The target is a protein from Eubacteriales annotated as a transporter. Its binding site combines a surface of β-strands, bearing aromatic and arginine side chains, with a loop near the N-terminus.

Target sequence: MYYYSQMPKPPKGPPPSFTPKKSSGSKLKLGPGPSPMAVDPGSIRFCLYKFTYIWLRDGRGFWTFLMYVGPRSVSGFRWQRNRWVFFGTDLRNIDSFFCK

Starting antibody Fv: VH: QVQLVESGGGVVRPGRSLRLSCAASGFTFSSYNMNWVRQAPGKGLEWVAYIKYDGSEKYYRDSVKGRFTISRDDSKNTLYLQMNSLRTEDTAVYYCARDLNDGSLLDLDFKNMSVWGLGTTVTVSS VL: DIVMTQSPLSLSVTPGEPASISCRSSQSLLSDYGVSALDWYLQKPGHSPQLLIYLAFLRDSGVPDRFSGSGSGTEYTLKISRVEAEDVGVYYCMQSASGRYTFGQGTKLEIK

The predicted pose of the binder on its target:
């Protein structure tokens, strides 16, 4: 599935109540080729339609529910202020992630 | 409260210049991409120019390219449109509009032009 | 530039009845985030434009749920499930898939 064809629906309930350890997370790998800014979305694609904890490069972390993984970005829902809000971020902003 | 206030409109002859200003308040101006949009009397909306939050990208509609310059001064929370070589077809109400919060990792809201000013009127006539 | 074509250009609706406005683009509006860079704006008489729908189907804050957007690729629709008197004005679709934004021609909605 390469794109949303209609209004996406968030998960009905909250994310897991725990915060994973960053050491349990996975790092995104650099993409093929010479560019240091290229990232490979392959590893985070396994987290599609799963609760996924994302740590950004500035150290902040939050629960998401990923519904789209593109060549350079992810999107879906992010848990914020006790509700799911549509969100997306560039893969190069992600330091590490955890899904189960 | 989030607010955009345009100024600098007026009546000028063809070939003259005007500079429009848009004063921003109530939000982190330096994180947002910005636009100018115009509307000729009785006509539809027409996008004019775009500037990225960090000033690294600027785009113009073809009919104003080379004559208009969009710029920003983040220290003054102000967006500008320098309009040179004005023509009668540039007559319009000019709106400034806040675009995406592209400068924020966490607060990206994806809303294009969610905040508009009230507009400033530019009339170009002989 | 991406050409945006709206239909109809004018619409007269009995209060309480549905309305539907179509917008077609000359090329795909799909973004890197898997959603279409397509907005709907309303300009009420004598007012500045206001955002209604972004990313083809998300409502802005305070927009009533009788407004809904749908579509993807090159074809998009704005629906009003039950038109009210306050819905009078001109509706515009707009693409932001490129840095050179373009509006549709506008659709004037009137109450009959």
């Amino acid at each position: 599935m390469y794109y949303y064809s209609q209004m996406p629906k968030p998960p009905k309930g909250p994310p897991p109540s725990f915060t994973p350890k960053k050491s349990s997370g996975s790092k995104l790998k650099l993409g093929p080729g010479p560019s240091p800014m290229a990232v490979d979305p392959g590893s985070i694609r396994f987290c599609l339609y799963k609760f996924t904890y994302i740590w950004l490069r500035d150290g902040r972390g939050f629960w998401t529910f990923l519904m789209y993984v593109g060549p350079r970005s992810v999107s879906g829902f992010r848990w914020q202020r006790n509700r799911w809000v549509f969100f997306g971020t560039d893969l190069r902003n992600i330091d590490s992630f955890f899904c189960k | 409260q989030v607010q955009l206030v345009e100024s600098g409109g007026g009546v000028v002859r063809p070939g003259r210049s005007l500079r429009l200003s848009c004063a921003a308040s109530g939000f982190t101006f330096s994180s947002y991409n910005m636009n100018w949009v115009r509307q000729a009397p009785g006509k539809g909306l027409e996008w004019v120019a775009y500037i990225k939050y960090d000033g690294s990208e600027k785009y113009y509609r073809d009919s104003v390219k080379g004559r208009f310059t969009i710029s920003r001064d983040d220290s003054k929370n102000t967006l500008y449109l320098q309009m040179n070589s004005l023509r009668t077809e540039d007559t319009a109400v000019y709106y400034c509009a806040r675009d995406l919060n592209d400068g924020s990792l966490l607060d990206l809201d994806f809303k294009n032009m969610s905040v508009w000013g009230l507009g400033t009127t530019v009339t170009v006539s002989s | 530039d991406i050409v945006m074509t709206q239909s109809p250009l004018s619409l007269s609706v009995t209060p309480g009845e549905p309305a539907s406005i179509s917008c077609r683009s000359s090329q795909s509006l799909l973004s890197d985030y898997g959603v279409s860079a397509l907005d709907w704006y309303l300009q009420k008489p004598g007012h500045s434009p206001q955002l209604l729908i972004y990313l083809a189907f998300l409502r802005d804050s305070g927009v009533p749920d009788r407004f809904s957007g749908s579509g993807s690729g090159t074809e998009y629709t704005l629906k009003i499930s039950r038109v009210e008197a306050e819905d009078v004005g001109v509706y515009y679709c707009m693409q932001s898939a490129s840095g050179r934004y373009t509006f549709g021609q506008g659709t004037k909605l009137e109450i009959k």

Binder residues carry the prefix H: (heavy chain) or L: (light chain), and target residues have none. Numbering is sequential along each chain. All structures and effects on binding described here come from computation rather than experiment.

In the starting design, CDR-H3 places H:Leu105 against Asp58 and Asn93, H:Leu106 against Arg60, and H:Phe110 along Phe86 to Gly88. CDR-L1 forms backbone hydrogen bonds with Tyr4, Ser73 and Ser75, and a salt bridge from L:Asp32 to Arg72. CDR-L2 covers Phe86 and the N-terminal loop. Each variant is built on and compared with the current lead, initially this design.

## Variant 1: CDR-H3

H:Leu108Tyr is predicted to diminish binding. The leucine only grazes Gly88, and the variant cannot be placed reliably on the target, so the contacts leave the loss unexplained.

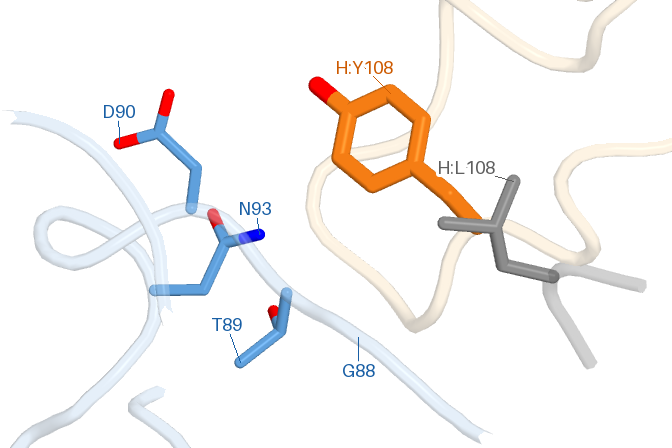
H:Leu108Tyr, with the old side chain gray, the new one orange, and target residues Gly88, Thr89, Asp90 and Asn93 blue. The close-ups each come from a single predicted structure, whose polar contacts are dashed; the text counts only contacts that most of the models share.

## Variant 2: CDR-H3

With H:Leu106Gln + H:Phe110Tyr, the antibody is predicted to bind far more weakly. Originally, H:Leu106 rests against Arg60 and makes a backbone hydrogen bond to Arg78, while H:Phe110 covers Phe86, Phe87 and Gly88. The variant has no dependable binding geometry. Both mutations add polarity and may disturb packing, but their effects cannot be separated.

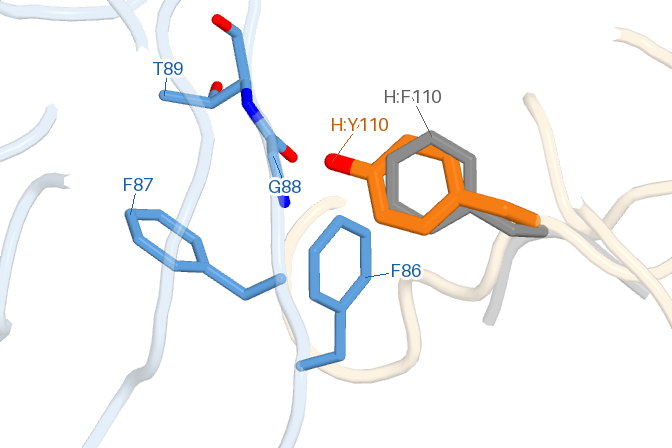
H:Phe110Tyr superposed on the earlier pose, beside Phe86, Phe87, Gly88 and Thr89.

## Variant 3: CDR-L1

L:Gly34Trp is predicted to diminish binding sharply. The glycine forms a backbone-to-backbone hydrogen bond with Tyr4, whereas tryptophan yields no reliable complex. Such a close approach of the main chains probably leaves little room for an indole ring.

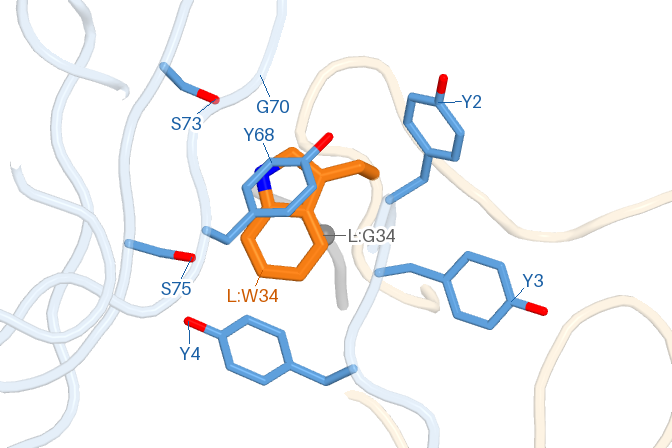
L:Gly34Trp overlaid on the earlier pose, near Tyr2, Tyr3, Tyr4 and Tyr68.

## Variant 4: CDR-H3

The H:Leu106Glu variant is predicted to bind more weakly. A carboxylate might seem suited to Arg60 and Arg78, the leucine's partners, but no convincing arrangement emerges. The position may depend more on nonpolar packing than on complementary charge.

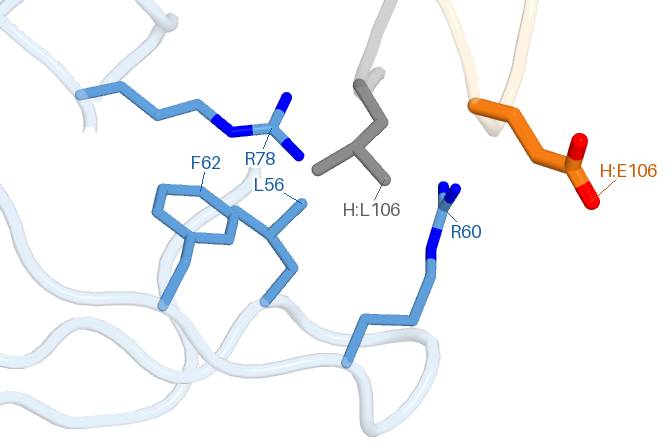
H:Leu106Glu superposed on the earlier pose, among Leu56, Arg60, Phe62 and Arg78.

## Variant 5: CDR-L2

L:Leu58Phe is predicted to boost binding greatly, and this variant becomes the current lead. The leucine touches Met7 and Phe86, and the phenylalanine touches Pro8 and Phe86. Aromatic rings pack well against both proline and other aromatics, which plausibly explains a gain that comes despite H:Leu105 losing contact with Asp58.

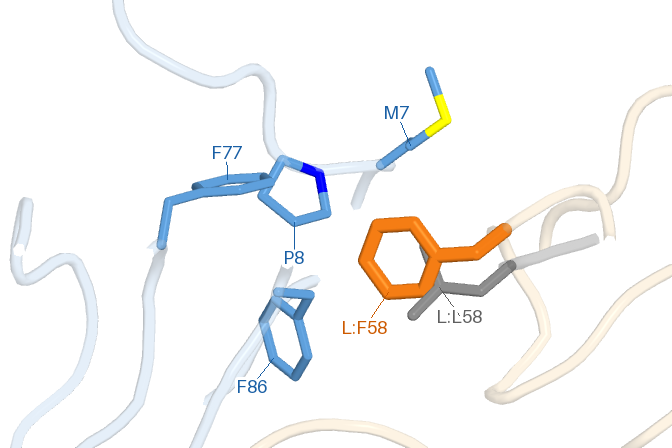
L:Leu58Phe with Met7, Pro8, Phe77 and Phe86.

## Variant 6: CDR-L1

Carrying L:Gly34Val, the antibody is predicted to bind much more weakly. Valine keeps the backbone bond to Tyr4 and adds contacts with Tyr2, Tyr3, Tyr4 and Tyr68. More contact need not mean a better fit: the branched side chain may crowd these tyrosines or strain a loop conformation suited to glycine.

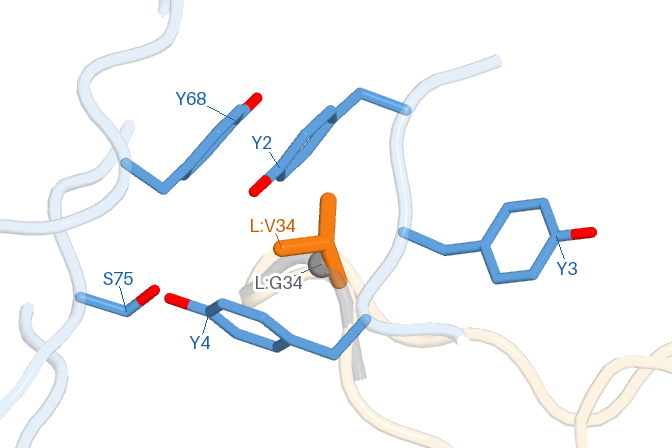
L:Gly34Val among Tyr2, Tyr3, Tyr4, Tyr68 and Ser75.

## Variant 7: CDR-H3

H:Leu108Tyr, now in the lead containing L:Phe58, leaves predicted binding about the same and is not retained. The leucine brushes Phe87 and Gly88, and the tyrosine finds no consistent partner. The position appears peripheral, and the penalty in variant 1 may depend on the background.

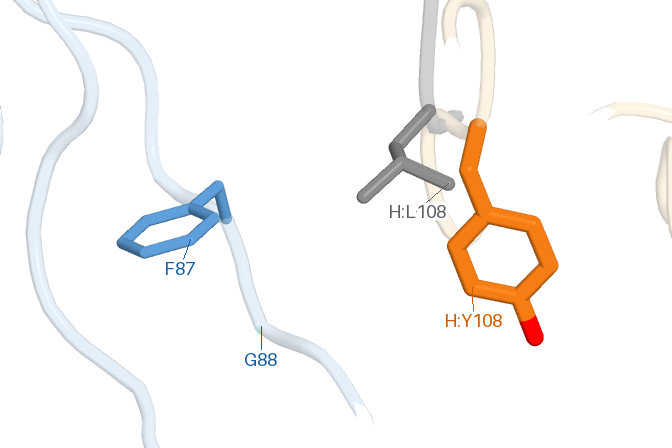
H:Leu108Tyr near Phe87 and Gly88.

## Variant 8: CDR-L1 and CDR-L2

Together, L:Tyr33Phe + L:Ala56Thr are predicted to boost binding, and both enter the current lead. Like the tyrosine, L:Phe33 lies against Ser73, Ser75, Gly88 and Thr89 with a backbone hydrogen bond to Ser75, so the hydroxyl seems dispensable. Neither L:Ala56 nor L:Thr56 touches the target consistently. These unchanged contacts do not explain the gain or show which mutation supplies it.

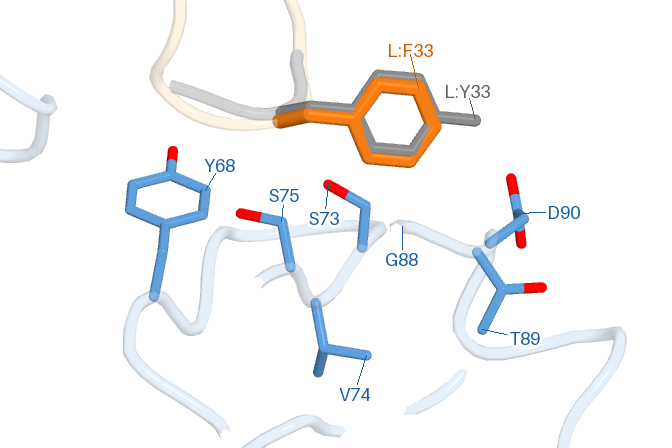
L:Tyr33Phe with Ser73, Ser75, Gly88 and Thr89.

## Variant 9: CDR-H3

Predicted binding is essentially unchanged by H:Leu105Tyr, and the current lead stands. The leucine contacts Asp58 and forms a backbone hydrogen bond to Arg60. Tyrosine keeps Asp58 and reaches Leu56 but loses the bond, perhaps an even exchange.

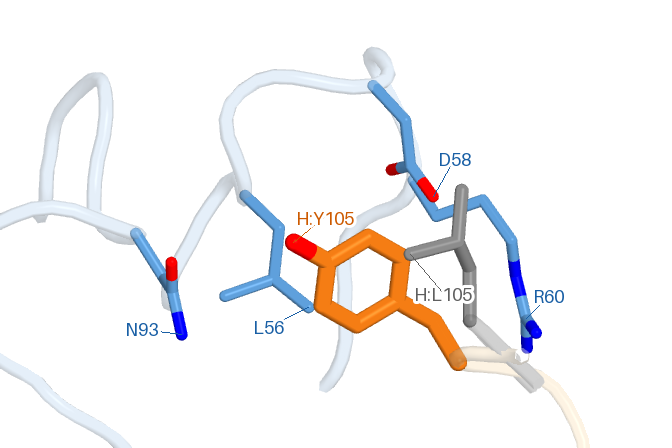
H:Leu105Tyr beside Leu56, Asp58, Arg60 and Asn93.

## Variant 10: CDR-L1 and CDR-L2

The combination L:Phe33His + L:Phe57Met is predicted to diminish binding severely. Histidine retains the backbone bond to Ser75 but no longer packs against that residue, while methionine keeps Tyr4, Gln6 and Met7 but loses Pro8. The antibody also shifts, and H:Leu106 leaves Arg60. Losing either phenyl ring could be responsible.

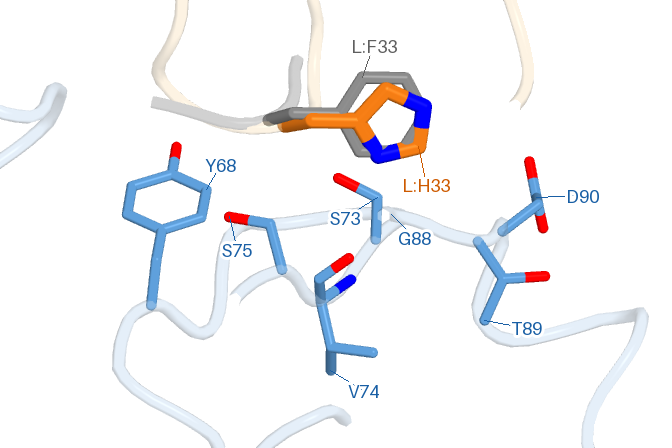
L:Phe33His with Ser73, Ser75, Gly88 and Thr89.

## Variant 11: CDR-L1

The L:Val35Phe variant is predicted to bind far more weakly. Valine contacts Phe86, and phenylalanine extends to Tyr4 and Pro8 as well. Elsewhere, H:Leu106 gains Leu56 and Phe62, but L:Leu55 loses Phe86. The larger ring may disrupt an already snug arrangement around Phe86.

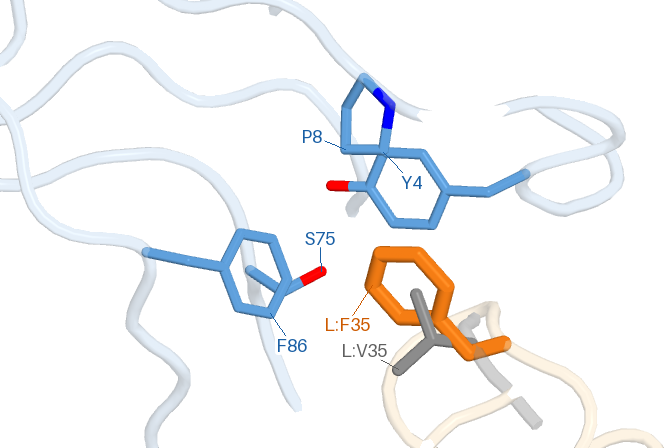
L:Val35Phe among Tyr4, Pro8, Ser75 and Phe86.

## Variant 12: CDR-H3 and CDR-L2

H:Leu105Glu + L:Phe57Tyr has little net effect on predicted binding and is not carried forward. Glutamate keeps the backbone bond to Arg60 but gives up Asp58, and H:Leu106 loses its Arg60 contact. L:Tyr57 still covers Gln6, Met7 and Pro8, with a hydrogen bond to the Tyr4 backbone replacing the packing there. The mutations may each be neutral or may offset one another.

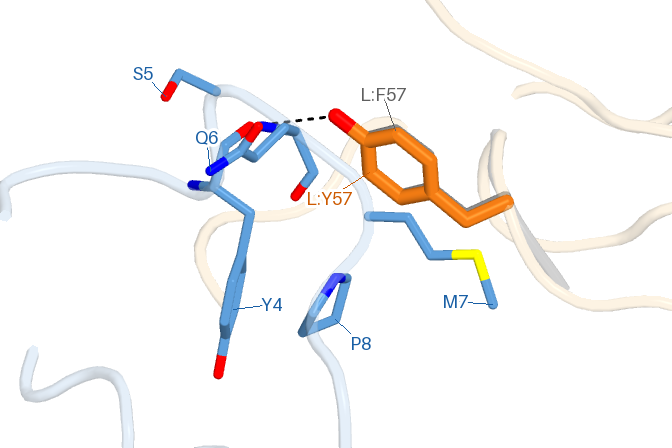
L:Phe57Tyr along the target segment from Tyr4 to Pro8.

## Variant 13: CDR-L2

L:Phe58Arg is predicted to diminish binding greatly. The phenylalanine nestles among Met7, Pro8 and Phe86, whereas the arginine variant cannot be positioned with confidence. A charged group is probably ill suited to this nonpolar patch.

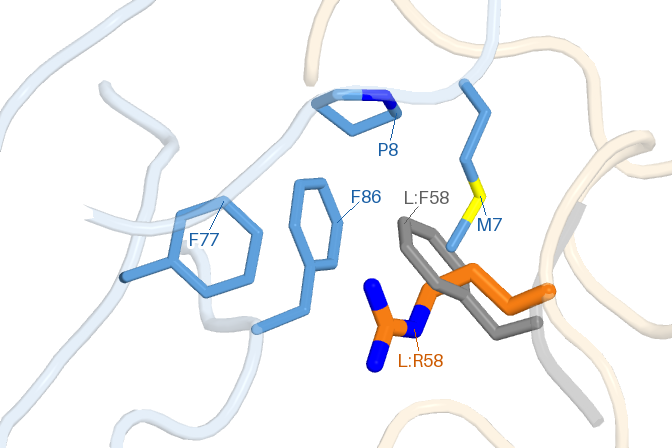
L:Phe58Arg with Met7, Pro8, Phe77 and Phe86.

## Variant 14: CDR-L2

With L:Phe57Met alone, the antibody is predicted to bind much more weakly. Methionine keeps Gln6 and Met7 but loses Tyr4 and Pro8, suggesting that a flat ring is needed to span the loop. This mutation could account for the loss in variant 10, although that does not show L:Phe33His to be harmless.

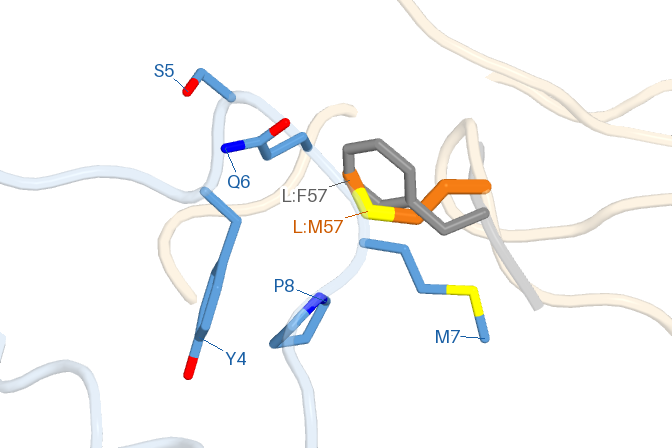
L:Phe57Met beside Tyr4, Ser5, Gln6, Met7 and Pro8.

## Variant 15: CDR-H3

The H:Leu106Tyr variant is predicted to bind more tightly and becomes the current lead. Tyrosine preserves the leucine's Arg60 contact and backbone bond to Arg78, adding packing against Leu56, Phe62 and Arg78 and a further hydrogen bond to Arg78. A ring with a polar tip appears to suit this mixed surface, offering nonpolar bulk that glutamate and glutamine lack.

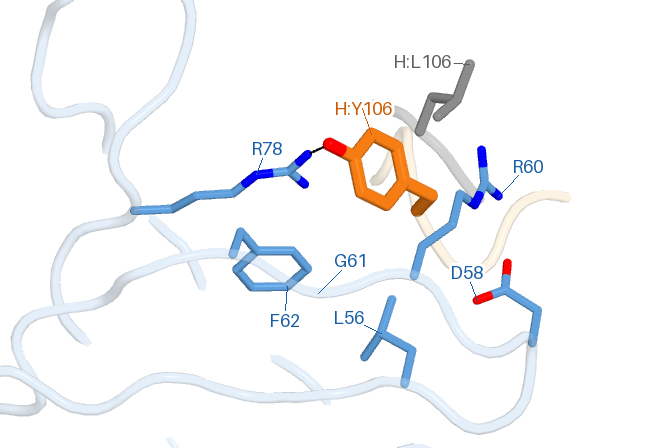
H:Leu106Tyr among Leu56, Arg60, Phe62 and Arg78.

## Variant 16: CDR-L1 and CDR-L2

L:Gly34Arg + L:Phe57Tyr is predicted to diminish binding sharply. Arginine contacts Tyr2, Tyr3, Tyr4 and Tyr68 but forfeits the glycine's backbone bond. The L:Asp32 salt bridge to Arg72 and the H:Leu105 contact with Asp58 also disappear, although L:Phe58 gains Met7 and Phe77. Because L:Tyr57 makes the same contacts as in the neutral variant 12, the arginine is the likelier cause, though it is not tested alone.

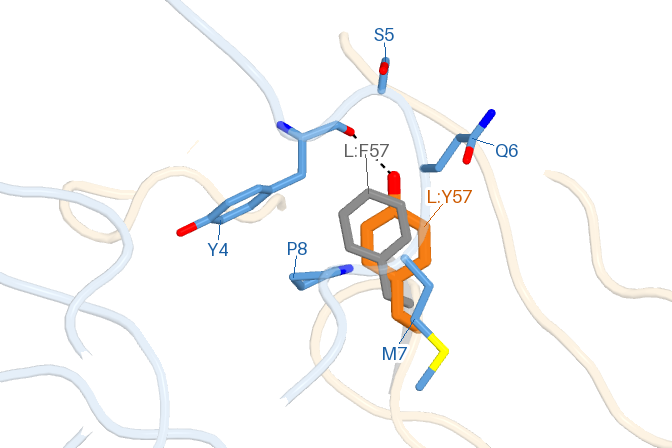
L:Phe57Tyr with Tyr4, Ser5, Gln6, Met7 and Pro8.

## Variant 17: CDR-H3

With H:Asp99Thr + H:Leu108Asp, the antibody is predicted to bind about as tightly as the current lead, and neither mutation is kept. H:Asp99 and its replacement both lack a lasting target contact, while H:Asp108 gives up the leucine's contact with Thr89. H:Leu105 also loses Asp58, and H:Tyr106 loses Arg60 and Phe62. The contacts do not explain why these losses cost so little.

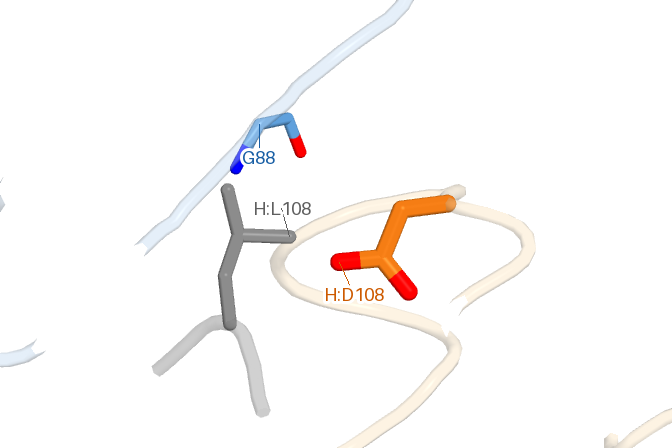
H:Leu108Asp near Gly88, with the previous binder superposed on the new pose.

## The final design and the target's preferences

The best design overall is variant 15, which carries H:Leu106Tyr + L:Tyr33Phe + L:Ala56Thr + L:Leu58Phe and is predicted to bind far more tightly than the starting antibody, with a confidently modelled interface.

Final sequence: VH: QVQLVESGGGVVRPGRSLRLSCAASGFTFSSYNMNWVRQAPGKGLEWVAYIKYDGSEKYYRDSVKGRFTISRDDSKNTLYLQMNSLRTEDTAVYYCARDLNDGSLYDLDFKNMSVWGLGTTVTVSS VL: DIVMTQSPLSLSVTPGEPASISCRSSQSLLSDFGVSALDWYLQKPGHSPQLLIYLTFFRDSGVPDRFSGSGSGTEYTLKISRVEAEDVGVYYCMQSASGRYTFGQGTKLEIK

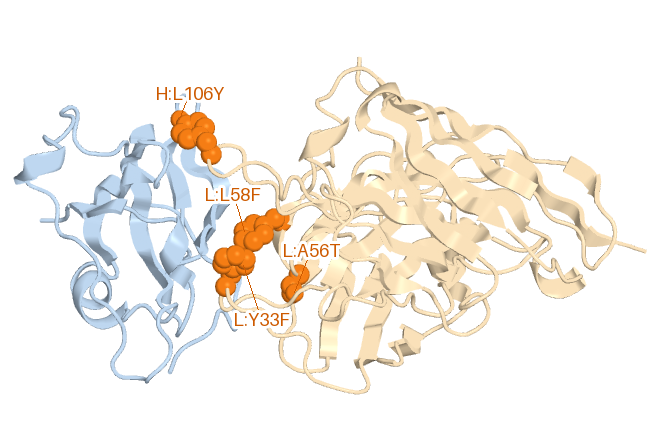
The final complex, with the target pale blue, the binder pale orange, and side chains that differ from the start as orange spheres.

The predictions favor aromatic side chains at the main packing positions. L:Phe58 sits against Pro8 and Phe86, L:Phe57 spans Tyr4 to Pro8, and H:Tyr106 combines packing on Leu56 and Phe62 with hydrogen bonding to Arg78. L:Phe33 and H:Phe110 cover the strands around Gly88, although both positions are varied only in pairs, and the gain with L:Phe33 is inseparable from L:Thr56. H:Leu105 and H:Leu108 appear more tolerant, but no replacement tried offers an advantage.

In CDR-L1, the predictions favor keeping L:Gly34 for its close backbone approach to Tyr4 and the compact L:Val35 beside Phe86, with the L:Asp32 salt bridge left intact. They argue against adding bulk at L:Gly34 or L:Val35, exchanging the ring of L:Phe57 for a flexible chain, placing a positive charge at L:Phe58, or putting an acid at H:Tyr106 merely because arginines lie nearby.